This design starts from a 65-residue minibinder modelled against a flavodoxin domain-containing protein. All binding effects described here, like the structures behind them, are predicted by computation rather than measured.

Target sequence: MNMVVVYYSGKGSNKFLAGKAADALDCEAVELKPRAPGLVMPATATKISFGNKPVTQDIAGFDRVVLCGPLYMGSIAAPCSDFIRKYGKAAKRIDFITCCGSTDEKKDDTFGYGRVFAKLKECLGSKAGEFEAFPIQLLLPEDKKNNDNEMMNTRMNDDNFNEAVQQRLYSFQSKLSR

Starting binder: MKKNLTKKQREFLELKEEAKKEIKEILKIAKEAGLSEEELEDKMDELQESFIDKLGEIFPGSYDY

The two are predicted to dock like this:
Amino acid sequence: MNMVVVYYSGKGSNKFLAGKAADALDCEAVELKPRAPGLVMPATATKISFGNKPVTQDIAGFDRVVLCGPLYMGSIAAPCSDFIRKYGKAAKRIDFITCCGSTDEKKDDTFGYGRVFAKLKECLGSKAGEFEAFPIQLLLPEDKKNNDNEMMNTRMNDDNFNEAVQQRLYSFQSKLSR
Amino acid sequence: MKKNLTKKQREFLELKEEAKKEIKEILKIAKEAGLSEEELEDKMDELQESFIDKLGEIFPGSYDY
Repeated sequence: MNMVVVYYSGKGSNKFLAGKAADALDCEAVELKPRAPGLVMPATATKISFGNKPVTQDIAGFDRVVLCGPLYMGSIAAPCSDFIRKYGKAAKRIDFITCCGSTDEKKDDTFGYGRVFAKLKECLGSKAGEFEAFPIQLLLPEDKKNNDNEMMNTRMNDDNFNEAVQQRLYSFQSKLSR
Repeated sequence: MKKNLTKKQREFLELKEEAKKEIKEILKIAKEAGLSEEELEDKMDELQESFIDKLGEIFPGSYDY
């Protein structure tokens, strides 16, 4: 199976996650380069598209593209949306992983990752693959999991990529082999 | 379906509309004044920092990661 990880990262957590995923899948990780990197957050909120610099890899040549990026304000980050807009027809299957601030898969709040995944699945249609979230909360010790300051100051890295996170990555990886 | 927005929902919609106007203004200035790449990046960074600050006032705990 020929795969590629394609990612956008704001403060580094999703770059780290993409690197771990690429290692687990034994494939390349490719960084999305927004044309307007200083506007990604407001572009995400406003749905204004600036696009990315071209991806040099032949997207149609992969059996799966694992798209990785943050969630902002109840949406996937604009560079991820822009990737899907440009390459979605060429891609055979698009998976999605995210290190996100949302802890709520099924809650009725505006910014829950479960709602984001439902919208993304609708957008991708038959091309939708496997989706998985790696919430910042998962990186924290039990006594800090509900502390907003700790969550706000935490980034995914070698020090906090614990057994729970690793097991979730293995579970995601196993779904891609089926 | 209720059309009556909460205060936070209204503030977020206003933030989005303000951001649209600011983005268009930066692009207009860049085209007309011939900003250097560095000057344009500085203006974009300023807009994003202001946007994130205002977003945090509406929804505490909102952050980039």

The binder lays two helices against the target. Its first helix meets target Ala45, Thr46, Ile48 and Phe50. Its second covers target Leu39, Met41, Pro42 and Met73, with binder Phe51 in the middle. A tail follows, ending in Tyr65 near target Lys11 and Cys100. Each mutant is made from the template, the best design so far, and every replacement is in the binder.

What happens with Lys20 to Phe, Gln48 to Leu and Tyr63 to Phe? This mutant ranks far lower, and cannot be placed reliably on the target. Leucine cannot make Gln48's hydrogen bonds to the backbone of target Val40 and Met41, but any of the replacements could be responsible.

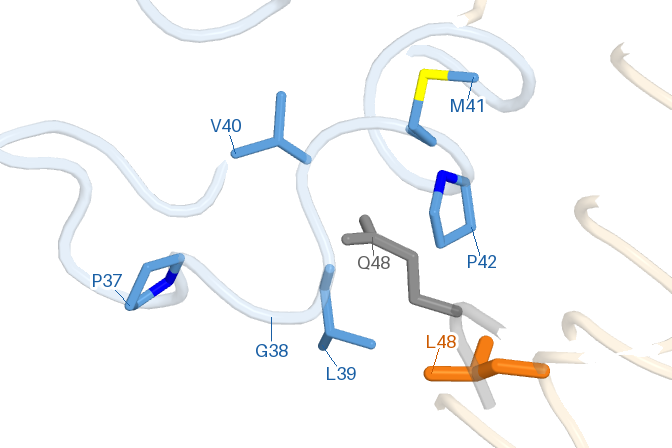
Gln48 to Leu, overlaid on the template's pose near target Val40, Met41 and Pro42, with the old side chain gray, the new one orange and target residues blue. These views use one predicted model apiece and draw its polar contacts as dashes; the discussion ignores those that don't recur across predictions.

How do Gly61 to Asn and Asp64 to Phe fare? They are predicted to strengthen binding, and both enter the template. Asn61 hydrogen-bonds to target Asp148, as binder Tyr63 now does. Phe64 gives up the aspartate's hydrogen bond to target Tyr72 and its contacts with Gly10 and Lys11, and lies against Tyr72 and Met41. A ring plausibly suits those greasy neighbours, though either replacement may supply the gain.

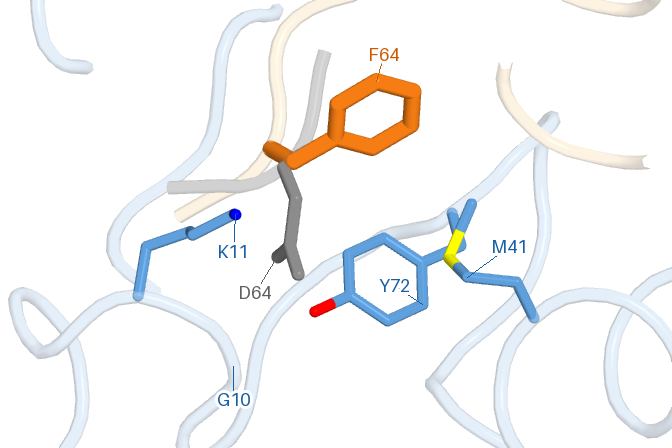
Asp64 to Phe beside target Lys11, Met41 and Tyr72.

What about Met44 to Ala, Leu55 to Phe and Phe59 to Tyr? The mutant scores about level with the template, which stays. Ala44 keeps target Leu39 but loses Ala36, Phe55 reaches beyond target Met73 to Phe111, and Tyr59 still meets Phe111. Small gains and losses may cancel.

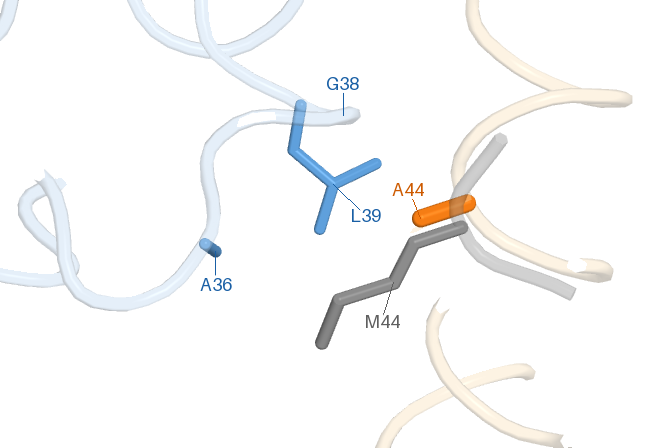
Ala replacing Met44 near target Ala36 and Leu39.

Where do Phe59 to Ser, Pro60 to Phe and Tyr63 to Phe lead? The result scores far below the template. Ser59 lets go of target Phe111, which Phe60 picks up. Phe63 lacks the hydroxyl that bonded to target Asp148, and binder Tyr65 loses its backbone bond with target Lys11. The tail seems to need more than nonpolar contact.

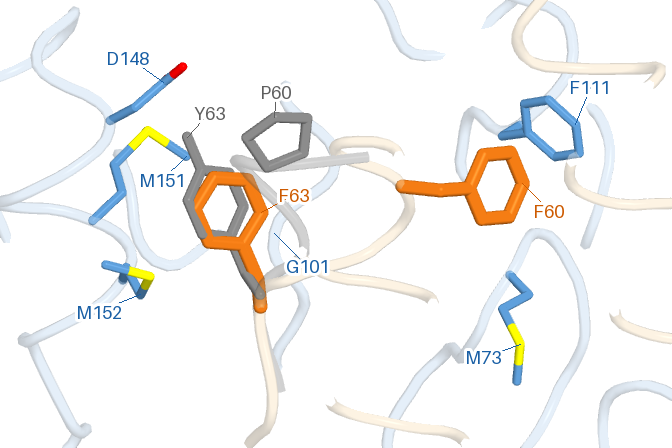
Tyr63 to Phe and Pro60 to Phe among target Phe111, Asp148, Met151 and Met152.

What comes of Lys16 to Tyr with Phe59 to Tyr? The pair is predicted to weaken binding greatly, leaving no dependable arrangement. Tyr59 was tolerated earlier, so suspicion falls on Tyr16, whose rigid ring may not fit where flexible lysine rested against target Ala45.

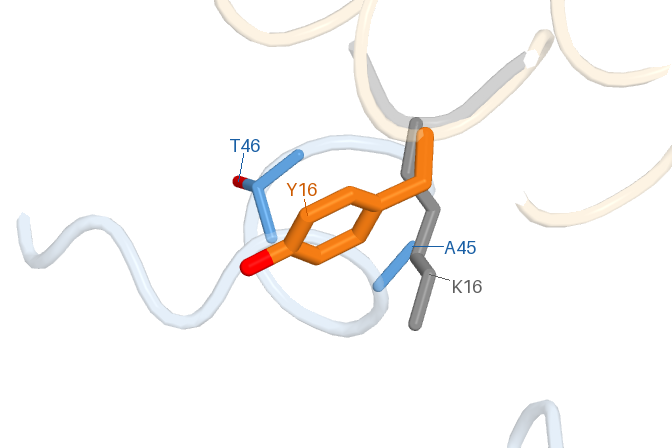
Lys16 to Tyr next to target Ala45 and Thr46.

And Leu47 to Arg, Ile52 to Leu and Leu55 to Ile? Together they rank much lower. Leu52 and Ile55 retain their respective target partners, Met41 and Met73. Arg47, however, loses target Pro42 and only grazes Leu39. A charged group on this nonpolar patch is the likeliest cost.

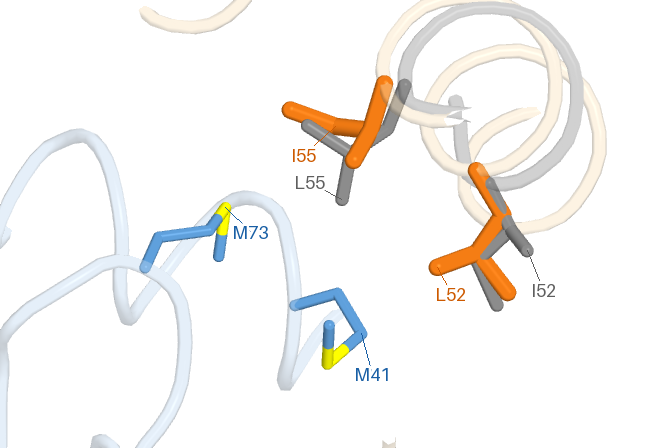
Leu55 to Ile and Ile52 to Leu beside target Met41 and Met73.

What follows from Lys24 to Phe, Leu55 to Phe and Tyr65 to Gln? This mutant scores above the template and takes its place. Phe24 adds contact with target Ile48, and Phe55 spans target Met73 and Phe111. Gln65 keeps the backbone bond with target Lys11 and trades tyrosine's bond to the Met151 backbone for bonds to Ser13 and the Thr154 backbone. An amide, able to both donate and accept, may suit this polar spot, but the credit cannot be divided.

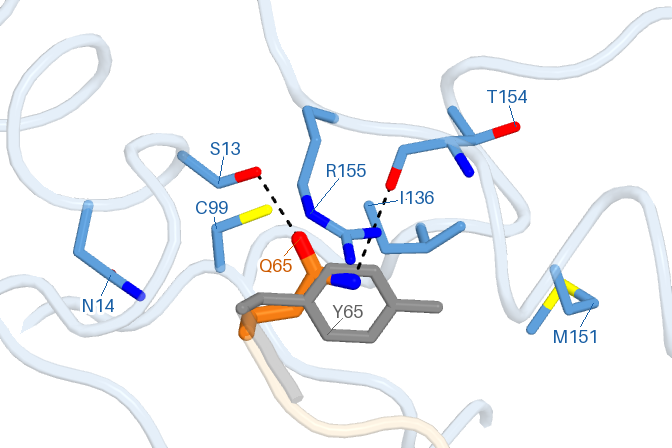
Tyr65 to Gln among target Ser13, Cys99, Ile136, Met151 and Thr154.

How does the design respond to Phe12 to Leu, Lys20 to Tyr and Leu47 to Phe? It ranks far lower, with its placement uncertain. The old side chains met target Ala45 and Met73, Thr46 and Ile48, and Leu39 and Pro42, respectively. Changing their sizes together may spoil the fit of both helices.

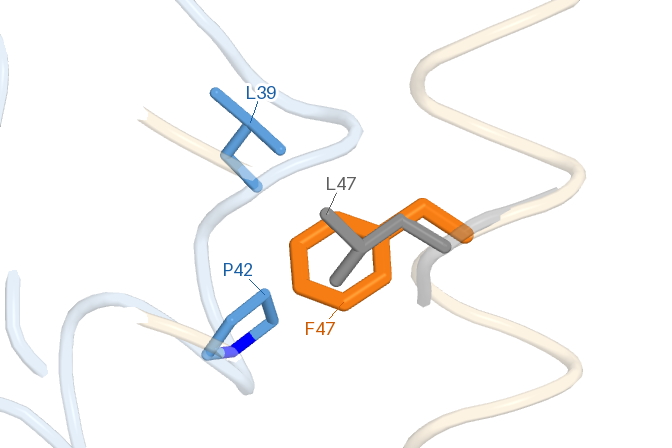
Leu47 to Phe by target Leu39 and Pro42.

What do Lys16 to Arg, Phe51 to Met and Phe55 to Tyr bring? Binding is predicted to weaken sharply. Arg16 gains a hydrogen bond to the backbone of target Ala45, but Met51 loses target Met41 and Tyr55 loses target Phe111. The thinner nonpolar contact probably outweighs the new bond.

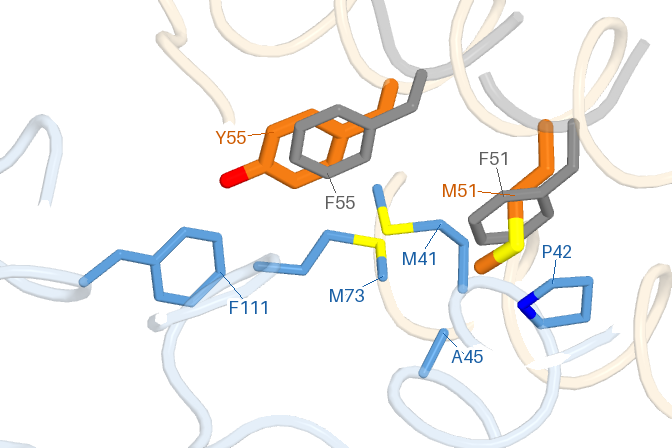
Phe51 to Met and Phe55 to Tyr facing target Met41, Pro42, Met73 and Phe111.

Suppose the replacements are Leu47 to Asn, Ile52 to Asn and Phe55 to Tyr? The mutant scores far below the template and finds no convincing position. All add polar groups where the binder covered target Leu39, Met41, Pro42 and Met73, and burying such groups without partners is generally costly.

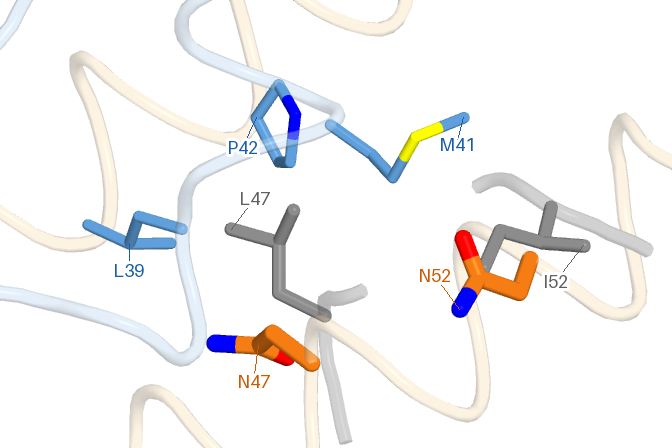
Asn replacing Leu47 and Ile52 near target Leu39, Met41 and Pro42.

How about Gln9 to Glu, Gln48 to Gly and Phe59 to Tyr? This combination ranks higher and becomes the template. Glu9 only brushes target Thr110, and Tyr59 stays against target Phe111. Gly48 gives up glutamine's hydrogen bonds to the backbone of target Val40 and Met41, so those are evidently dispensable here. The contacts do not explain the gain.

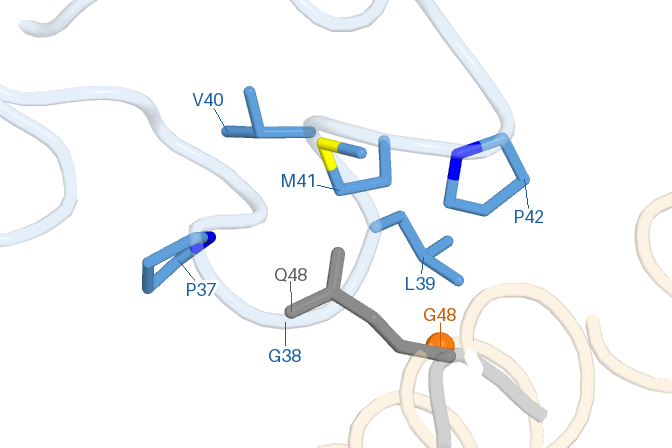
Gln48 to Gly opposite target Gly38 through Pro42.

What is the effect of Leu40 to Phe with Met44 to Ala? Predicted binding is essentially unchanged, and neither is kept. Phe40 takes over the contact with target Ala36, while Ala44 sits against target Gly38 and Leu39. This edge appears to accept either arrangement.

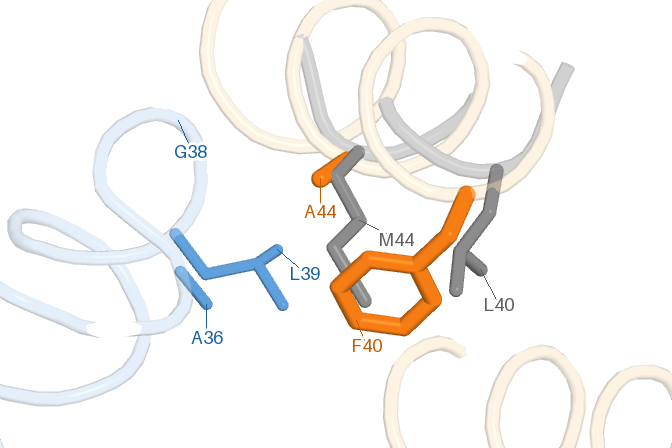
Met44 to Ala and Leu40 to Phe near target Ala36, Gly38 and Leu39.

Where does a mutant with Phe51 to Asp, Ile52 to Phe and Phe55 to Leu land? It ranks far lower, without a trustworthy model of the complex. Leu55 served in earlier templates. The stronger suspect is Asp51, which puts a charge where a ring covered target Met41, Pro42, Ala45 and Met73, though the bulkier Phe52 may contribute.

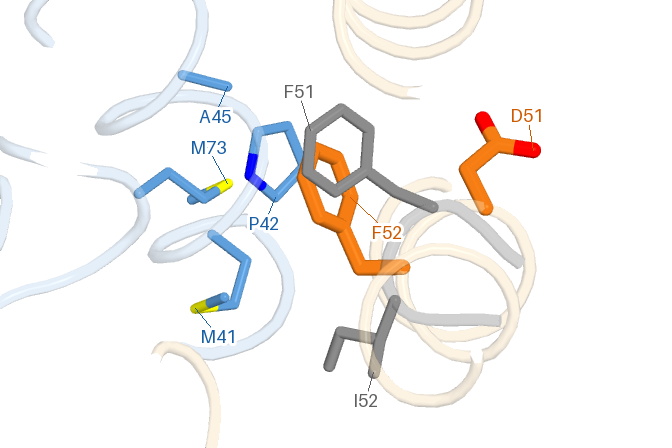
Ile52 to Phe and Phe51 to Asp by target Met41, Pro42, Ala45 and Met73.

What results from Thr6 to Ser and Ser62 to Thr? The mutant ranks about the same and is set aside. Position 6 has no lasting contact either way, and Thr62 only skims target Met152, so little changes at the interface.

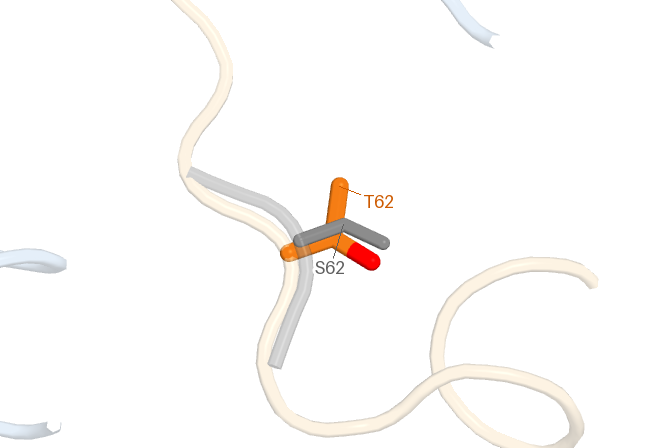
Ser62 to Thr, with no target residue near enough to show.

How do Phe51 to Pro, Phe64 to Arg and Gln65 to His turn out? They are predicted to weaken binding severely, and the binder's position becomes unclear. Proline removes the central ring and may distort the helix, arginine brings charge to target Met41, Tyr72 and Met73, and histidine may not reproduce glutamine's hydrogen bonds.

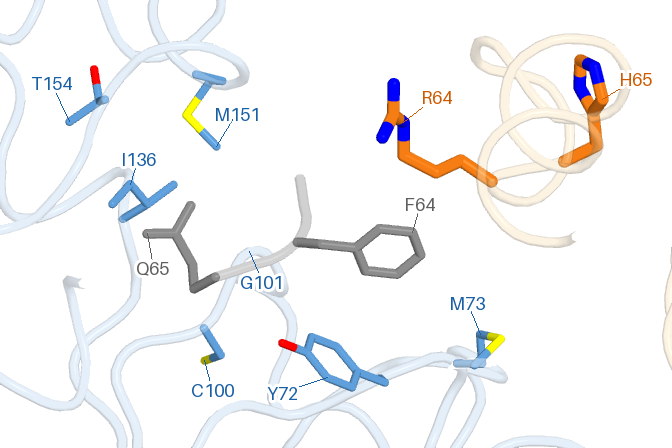
Gln65 to His and Phe64 to Arg, overlaid on the template's pose near target Tyr72, Met73, Cys100 and Thr154.

What happens on combining Phe12 to Ile, Lys20 to Met and Phe64 to Val? The mutant scores far below the template. Ile12 loses target Ala45, Met73 and Phe111, Met20 loses target Ile48, and Val64 keeps only target Tyr72. Binder Gln65 also drops its bond to target Thr154. Being nonpolar seems insufficient without the reach of the rings.

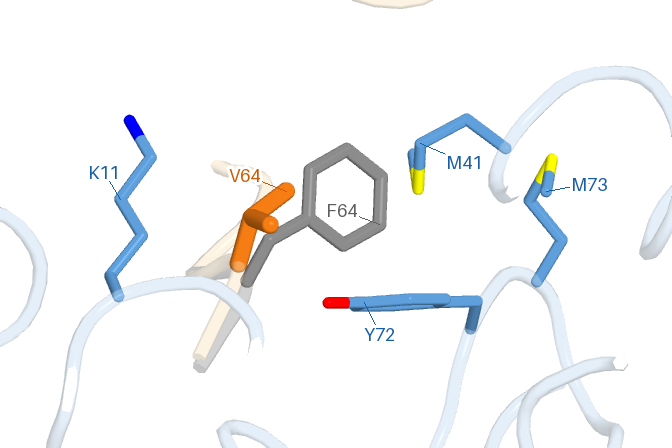
Phe64 to Val beside target Met41, Tyr72 and Met73.

And Thr6 to Ser with Ile52 to Val? There is no appreciable change in rank, so the template stands. Ser6 stays clear of the target, and Val52 still meets target Met41, apparently needing no extra carbon to do so.

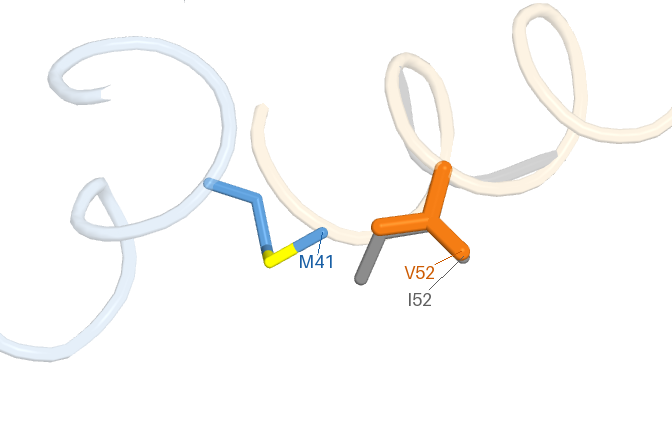
Ile52 to Val against target Met41.

The best design overall carries Gln9 to Glu, Lys24 to Phe, Gln48 to Gly, Leu55 to Phe, Phe59 to Tyr, Gly61 to Asn, Asp64 to Phe and Tyr65 to Gln. It ranks far higher than the start, and its interface is predicted with confidence.

Final binder: MKKNLTKKEREFLELKEEAKKEIFEILKIAKEAGLSEEELEDKMDELGESFIDKFGEIYPNSYFQ

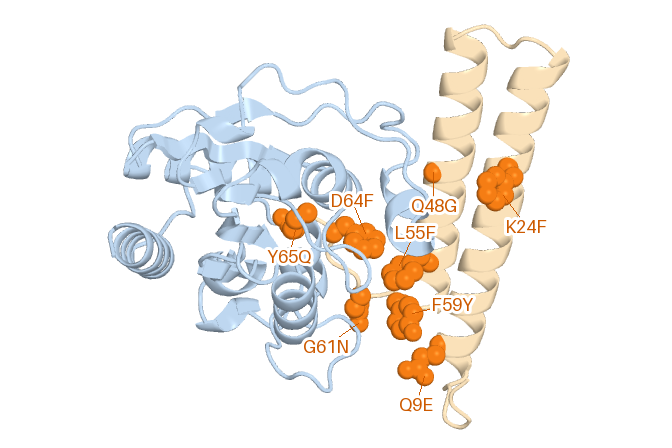
The final complex, with the target pale blue, the binder pale orange and side chains that differ from the start as orange spheres.

The predictions favor a binder that covers the target's nonpolar surface around Met41, Pro42, Ala45, Met73 and Phe111. That means phenylalanine at binder positions 12, 51, 55 and 64, an aromatic ring at 59, leucine at 47, and isoleucine or valine at 52. In the tail they favor hydrogen bonding, from Tyr63 to target Asp148 and from Gln65 to target Lys11, Ser13 and Thr154. Binder positions 6, 40, 44 and 62 look more forgiving, and 48 can be glycine.

They disfavor polar or charged groups at 47, 51 and 52, smaller side chains at 12 and 64, tyrosine at 55, and rings in place of Lys16 or Lys20. Because these replacements all came in groups, the overall pattern is firmer than the verdict on any one position.